# Mutations in an antibody Fv modelled against a clostridial nucleotidyltransferase domain-containing protein

The target was a nucleotidyltransferase domain-containing protein from Clostridia.

Target sequence: MRKRYSLIKKKRSVILNKIKDLLAAKKEISFVYVHGSFIDGETFSDIDIAVYLSPMPAGTDSIYYEFALESAIEEQTGYPVDVRIINKAPLSFKFSVLRSGKCILEKDEDLRVAFQERTTSMYYDFAPFREQYLKEVLKL

Starting Fv, numbered sequentially along each chain: VH: QVQLQESGPGLVKPSETLSLTCAVSGYSISDYRYLGWIRQPPGKGLEWIGSINRREITAYNPSLKSRVTISVDTSKNQFSLKLSSVTAADTAVYYCAGAGFGSYALSNWGQGTLVTVSS VL: QSVLTQPPSVSAAPGQKVTISCSGSSSNVGGMLVSWYQQLPGTAPKRLIYDNSKRSSGIPDRFSGSKSGTSATLGITGLQTGDEADYYCGTHKGKISVVFGGGTKLEIK

Co-folded model of the target and the binder:
Amino acid sequence: MRKRYSLIKKKRSVILNKIKDLLAAKKEISFVYVHGSFIDGETFSDIDIAVYLSPMPAGTDSIYYEFALESAIEEQTGYPVDVRIINKAPLSFKFSVLRSGKCILEKDEDLRVAFQERTTSMYYDFAPFREQYLKEVLKL
Amino acid sequence: QVQLQESGPGLVKPSETLSLTCAVSGYSISDYRYLGWIRQPPGKGLEWIGSINRREITAYNPSLKSRVTISVDTSKNQFSLKLSSVTAADTAVYYCAGAGFGSYALSNWGQGTLVTVSS
Amino acid sequence: QSVLTQPPSVSAAPGQKVTISCSGSSSNVGGMLVSWYQQLPGTAPKRLIYDNSKRSSGIPDRFSGSKSGTSATLGITGLQTGDEADYYCGTHKGKISVVFGGGTKLEIK
């Protein structure tokens, strides 16, 4: 059975503010969503964080960047953390984060709104086509 | 005290499936960032086989990928390895390991179990 | 062959110092965190160093790790006969994909 945590809403807000303050100091982070069961569940197993970078740091390996953020946030919060750079994440993941996640940091509103509009538009344009294609491919 | 212990048949016939279980005590398997299987042929170096994380997402060594399955049973605090279609080249000591809180580097290792593939 | 290159063996006398190198590329050693493992004869690997230079709990400070460019180094001072072992460096190719060096046998003469 995966370890689960139970925290009241007030304590979750304290943790979100710690995450916000830590990430706000990173110049390349433009906006941040927290998603998953930490936001919408009675219990959670980790804290899922999506970050949008602008500009993308030159020569930075995205896996190393995600490792460093996870370690720093885990040290501050004491909970398991999963960080993902959302800039080039799969479309279905981007949409899931926007639909059910909470934006906790926004340095550039126009950039976040543009990301949301583009992601939502692309998702609805492809959703019925993708479902039809998968049904036809599964027959193959 | 945290302990990982491999178990399974020490002798497997060619073309059959090697099946191992890693039992974890003193620590919840769900608290590892990921769990992995590593093997070491006699007199040779360490070879990563594959890993599984808390969300059951897997990664496998490309040279073994088509033959490897790693799974988790959180109710038993165990995870397992299946390696299909074995040959003598799969003879090795097999280790399970986990990466704990604070780093992605593997921190806890089992004692290892020798698996011999012989006709 | 291993993506991470280590010397096959090194040797030194008790009380001396030795270094073990781990050479890779900008995409693994240069861009990733390096770990070091000790494997005493007939035993499982034990993590010595993680995140380039941090010692695991219970590891004496005569073991040290560093990284420069695409090369990582394990340093061992005050060598003891009990340090005779195989030493492996490790990195990640992805969050849960692991890469090991070929290993270095340390002989104490």

No binding measurements entered this work; every structure and every effect described here was predicted.

## Round 1: VH Y104L

The predicted affinity of the VH Y104L variant, set against the starting Fv, came out behind. The mutation replaced an aromatic, hydroxyl-bearing side chain in CDR-H3 with a smaller aliphatic one. Neither Fv could be placed reliably on the target, so the loss could not be traced to a contact. The starting Fv remained the working design.

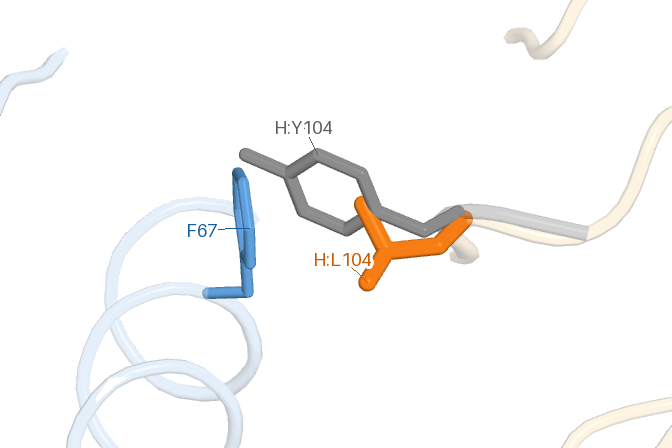
VH Y104L near target F67, with the earlier binder superposed on the new pose, the old side chain in gray, the new one in orange and the target residue in blue. Here and below, any dashes link polar atoms that lie close in one sampled model; the description keeps to bonds found in a majority of the models.

## Round 2: VL K93E/K95R

Once VL K93E/K95R was introduced, the modelled interaction with the target weakened. In CDR-L3, K93E reversed a charge, while K95R kept the positive charge but spread it over a guanidinium group. The binding mode was uncertain both before and after, leaving the result without a structural explanation. The pair was discarded.

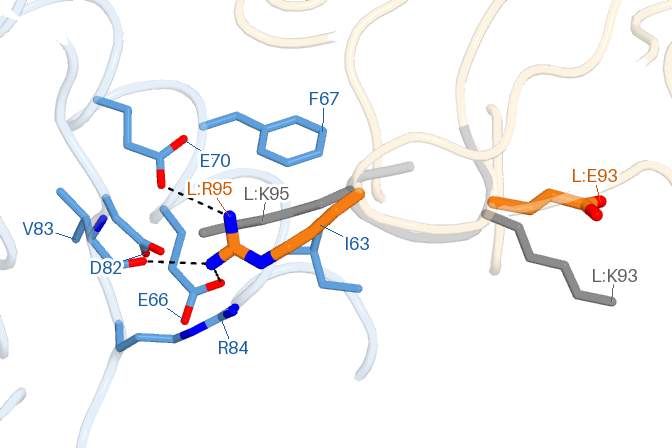
VL K93E/K95R with target residues including E66, F67, E70 and D82.

## Round 3: VH R33A

According to the structural model, VH R33A decreased binding to the target. A long cationic side chain in CDR-H1 was cut back to a methyl group. The result suggested that the arginine contributed something, although no dependable pose was available to show what. VH R33 was retained.

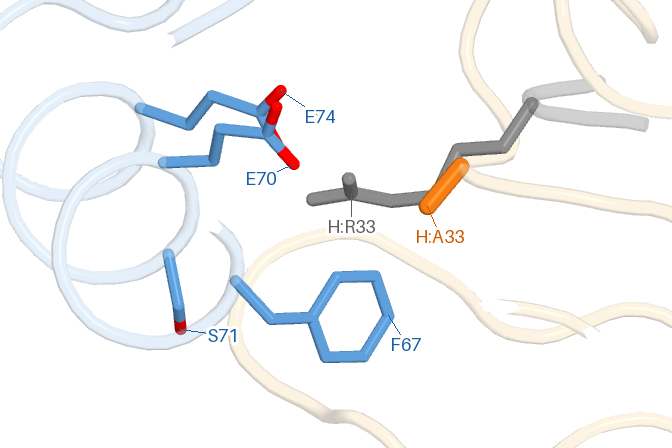
VH R33A with target F67, E70, S71 and E74.

## Round 4: VL V29S/G31A/K95R

Per the model, VL V29S/G31A/K95R probably boosted affinity for the target. The Fv now adopted a well-defined pose. In CDR-L3, VL R95 formed salt bridges with target E66, E70 and D82 and lay against target F67. In CDR-L1, VL A31 rested on target D61 and Y64, whereas VL S29 only grazed D61.

Arginine suits such a site because its broad guanidinium group can reach several carboxylates while the side chain leans on an aromatic ring. However, K95R had also been part of the losing pair in round 2, and the gain could not be assigned to it alone. The triple mutant became the working design.

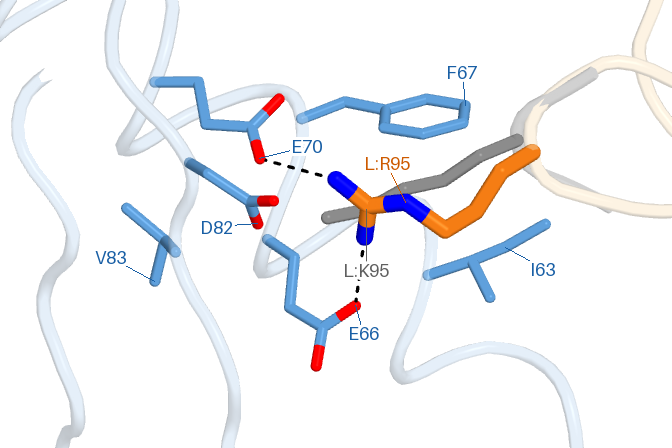
VL K95R with target residues including E66, F67, E70 and D82.

## Round 5: VH R33V and VL A31G/M32Y

The variant carrying VH R33V and VL A31G/M32Y fell far behind the working design in predicted affinity. Beforehand, VH R33 had formed salt bridges with target E70 and E74, VL A31 had sat against target D61 and Y64, and VL M32 had lightly touched Y64. Afterwards, the Fv could no longer be positioned with confidence.

Valine cannot pair with glutamate, so lost charge complementarity was a plausible cause, consistent with round 3. The CDR-L1 mutations may also have contributed. None was kept.

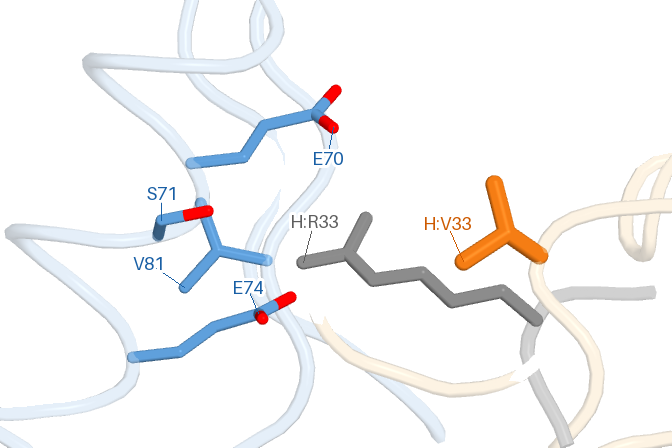
VH R33V with target E70, S71, E74 and V81.

## Round 6: VH R54Y and VL H92N

With VH R54Y and VL H92N in place, the computed interaction strengthened. In CDR-H2, VH R54 had formed a salt bridge with target D46 while lying against target R2. The tyrosine hydrogen-bonded to D46, stayed against R2 and added a hydrogen bond to R2 through its own backbone. A neutral donor may have been better suited to a site flanked by opposite charges.

In CDR-L3, VL N92 preserved the backbone hydrogen bond to target Y64 but gave up the histidine's contact with target F67. The unchanged VL N28 gained packing and a hydrogen bond with target D61. Both mutations were carried forward, their separate contributions unresolved.

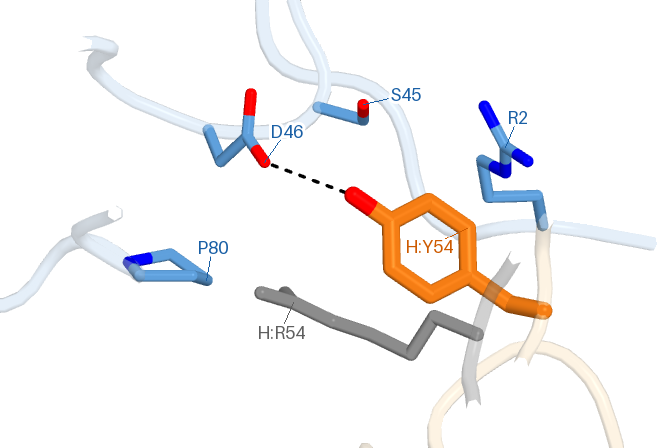
VH R54Y with target R2, S45, D46 and P80.

## Round 7: VH Y104F and VL A31G

The structural model indicated that VH Y104F with VL A31G decreased binding. The phenylalanine still packed against target F67 and E70 but lacked the hydroxyl that had hydrogen-bonded to E70. VL G31 merely brushed target G59 and Y64, where alanine had rested on Y64.

Elsewhere, target R2 lost its contact with VH S30 and its hydrogen bond with the VH Y54 backbone, and VL N28 no longer hydrogen-bonded to target D61. Removing either the hydroxyl or the methyl group could have accounted for the decline, and the working design kept both.

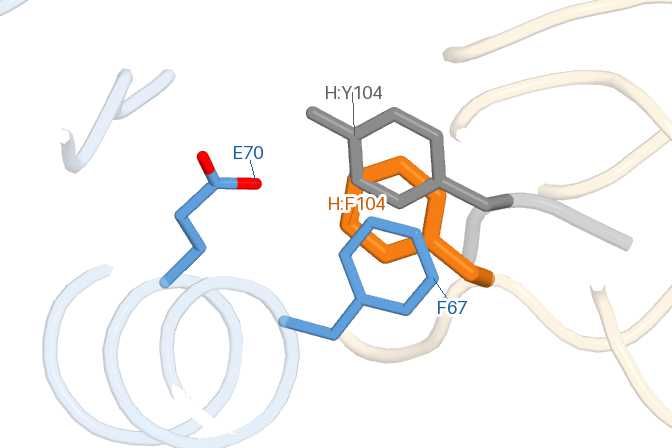
VH Y104F with target F67 and E70.

## Round 8: VH D31W and VL G94I

Per the model, VH D31W with VL G94I probably lowered affinity, and by a wide margin. Both original residues had made only marginal contact, VH D31 in CDR-H1 with target K3 and VL G94 in CDR-L3 with target I63 and F67. With the bulkier replacements, no reliable pose emerged.

The loss of such light contacts did not explain so large an effect. Crowding, removal of a negative charge or distortion of CDR-L3 by a β-branched residue were all possible. The variant was dropped.

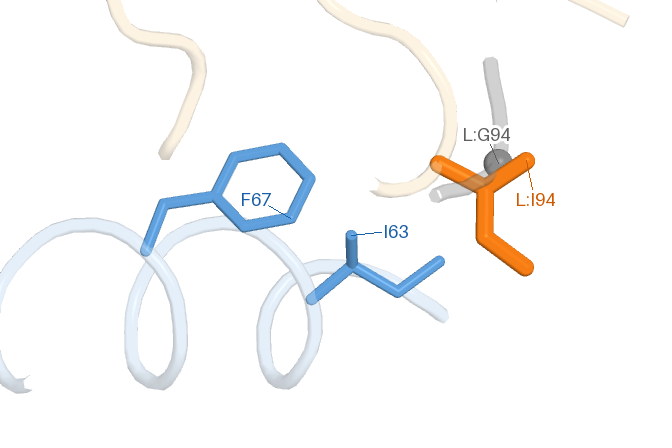
VL G94I with target I63 and F67.

## Round 9: VL A31I

The predicted affinity of the VL A31I variant came out about even with that of the working design. Isoleucine lay against target Y64, as alanine had. The backbone hydrogen bond between VH Y54 and target R2 disappeared, as did the contacts of VL N28 with target D61. Either those interactions mattered little or the larger side chain offset their loss. The working design retained alanine.

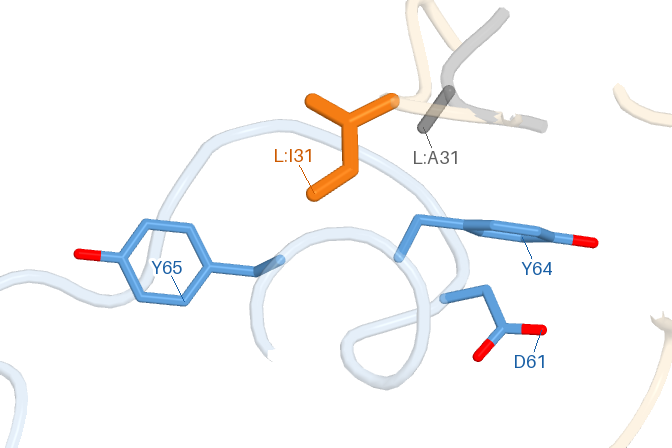
VL A31I with target D61, Y64 and Y65.

## Round 10: VH R55K

Once VH R55K was introduced, the predicted interaction strengthened. The lysine in CDR-H2 maintained the arginine's salt bridges with target D46 and D48, although it sat near the like charge of target R2. Around it, VH D31 gained a salt bridge with target K3, VH Y54 settled against D46, and framework residue VH T74 hydrogen-bonded to the backbone of target M1. Packing was lost between VH S30 and target R2 and between VL A31 and target Y64.

Because the charge was unchanged, the benefit may have come from the more compact lysine letting neighbouring VH residues fit more closely. The mutation was adopted.

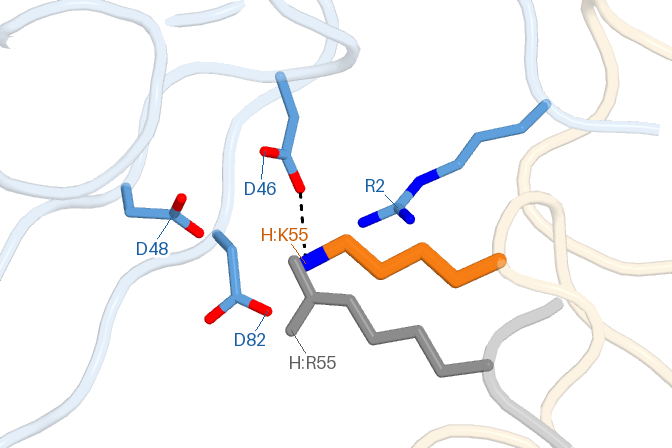
VH R55K with target R2, D46, D48 and D82.

## Round 11: VH A59G and VL K93E

According to the structural model, VH A59G with VL K93E increased binding. VH position 59, in CDR-H2, made no persistent target contact in either form, and VL position 93 only skimmed target I63 and Y64 whatever its charge. VL N28 lost the hydrogen bond and packing it had made with target D61 in the working design.

The contacts therefore did not account for the gain. K93E had belonged to a losing pair in round 2, but with a different partner and background. Both mutations entered the working design.

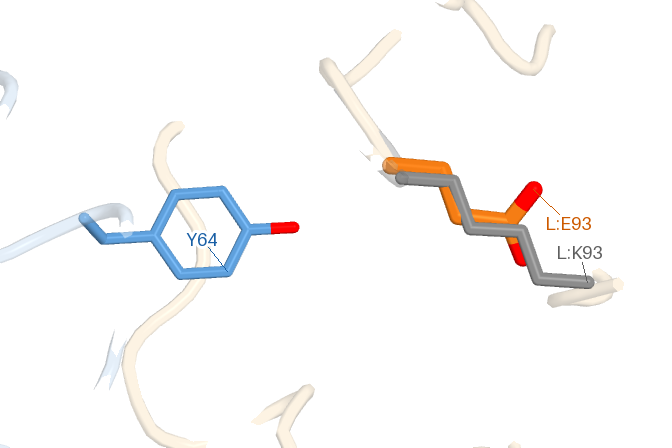
VL K93E with target Y64.

## Round 12: VL I96V/V98L

Per the model, VL I96V/V98L probably raised affinity. Neither CDR-L3 position engaged the target steadily before or after. Elsewhere, VH Y54 gained packing against target P80 and VL A31 returned to target Y64, while VL L33 lost its packing against target F67. These conservative exchanges may have acted indirectly, by adjusting the loop that presented VL R95 or its fit against VH. Both were carried forward.

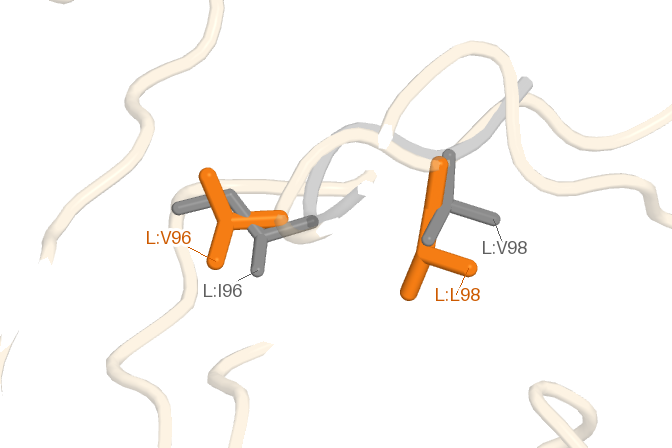
VL I96V/V98L, with no target residue near enough to be drawn.

## Round 13: VH D31E and VL G94L

Set against the working design, the variant with VH D31E and VL G94L came out behind in computed affinity. The glutamate kept the salt bridge with target K3, and the leucine, like the glycine, scarcely reached target I63 and F67. The contacts thus offered no clear cause. Together with round 8, the result suggested a preference for aspartate at VH 31, glycine at VL 94 or both, but the positions were never varied separately. Neither mutation was kept.

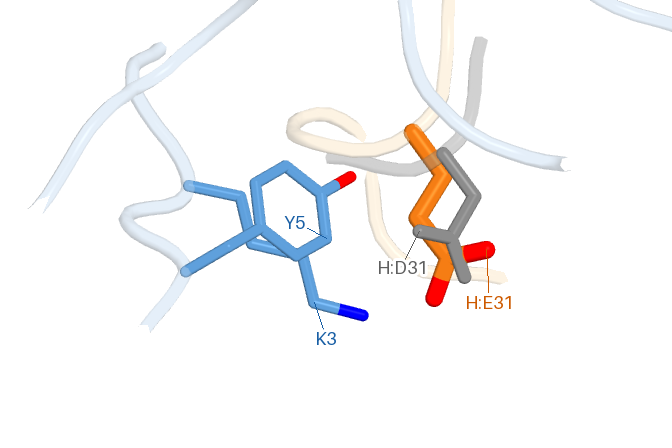
VH D31E with target K3 and Y5.

## Round 14: VH Y54R and VL N28Y

After VH Y54R and VL N28Y were introduced, the modelled interaction weakened sharply. The restored arginine still touched target P80, but it lost the tyrosine's hydrogen bond and packing with target D46 and placed a positive charge beside target R2. VL Y28 made only glancing contact with target Y64, much as the asparagine had with S62 and Y64.

Target M1 lost its packing with VH L35, E56 and V72. New contacts, of VH T74 with M1 and of VL N92 with target F67, evidently did not compensate. Repulsion at VH 54 was a reasonable inference that agreed with round 6, although neither round isolated that position. The variant was rejected.

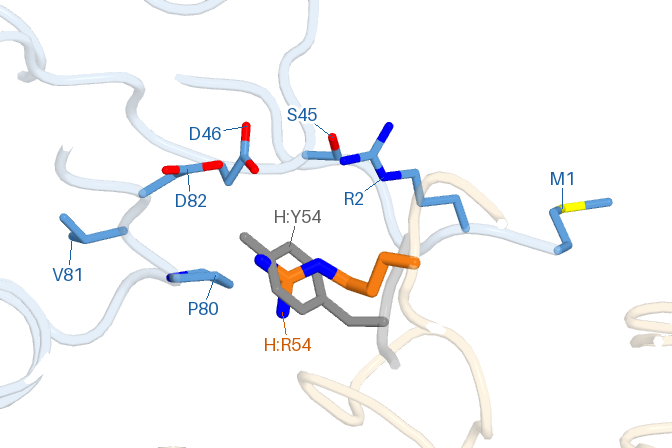
VH Y54R with target residues including M1, R2, D46 and P80.

## Final design

The best design was the working design established in round 12, which carried VH R54Y/R55K/A59G and VL V29S/G31A/H92N/K93E/K95R/I96V/V98L. It was predicted to bind far better than the starting Fv, and its interface was modelled with confidence.

Final sequence: VH: QVQLQESGPGLVKPSETLSLTCAVSGYSISDYRYLGWIRQPPGKGLEWIGSINYKEITGYNPSLKSRVTISVDTSKNQFSLKLSSVTAADTAVYYCAGAGFGSYALSNWGQGTLVTVSS VL: QSVLTQPPSVSAAPGQKVTISCSGSSSNSGAMLVSWYQQLPGTAPKRLIYDNSKRSSGIPDRFSGSKSGTSATLGITGLQTGDEADYYCGTNEGRVSLVFGGGTKLEIK

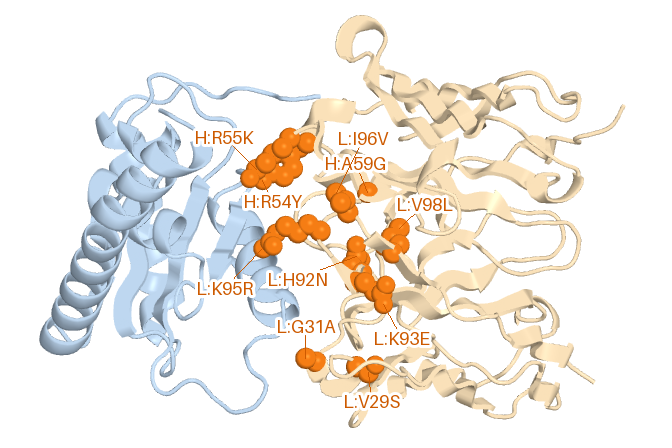
The whole final complex, with the target in pale blue, the binder in pale orange and the side chains that differ from the starting Fv as orange spheres.

## What the predictions favored

The predictions favored positive side chains facing the target's acidic surface. Arginine at VH 33 paired with the helical target residues E70 and E74, and arginine at VL 95 with target E66 and E70. Lysine at VH 55 reached target D46, D48 and D82 and outperformed arginine in a direct comparison. Near the basic N-terminus of the target the preference changed, with aspartate at VH 31 for target K3 and a neutral tyrosine at VH 54 for target D46 and P80.

Aromatic and nonpolar contacts completed the site. In CDR-H3, tyrosine at VH 104 covered target F67 and hydrogen-bonded to E70, VH F101 lay against target E74 and P80, and the VH G102 backbone bonded to target S71 and E74. VL A31, M32 and L33 gathered around target Y64, which also hydrogen-bonded with the VL N92 backbone; isoleucine served about as well as alanine at VL 31. Target M1 was held by VH S30, L35, E56, V72 and T74.

The predictions argued against replacing VH R33 with a small nonpolar residue or VH Y104 with leucine. On the weaker evidence of combined mutations, they also disfavored removing the VH Y104 hydroxyl, returning arginine to VH 54 beside target R2, reducing VL 31 to glycine, and enlarging VH D31 and VL G94 together.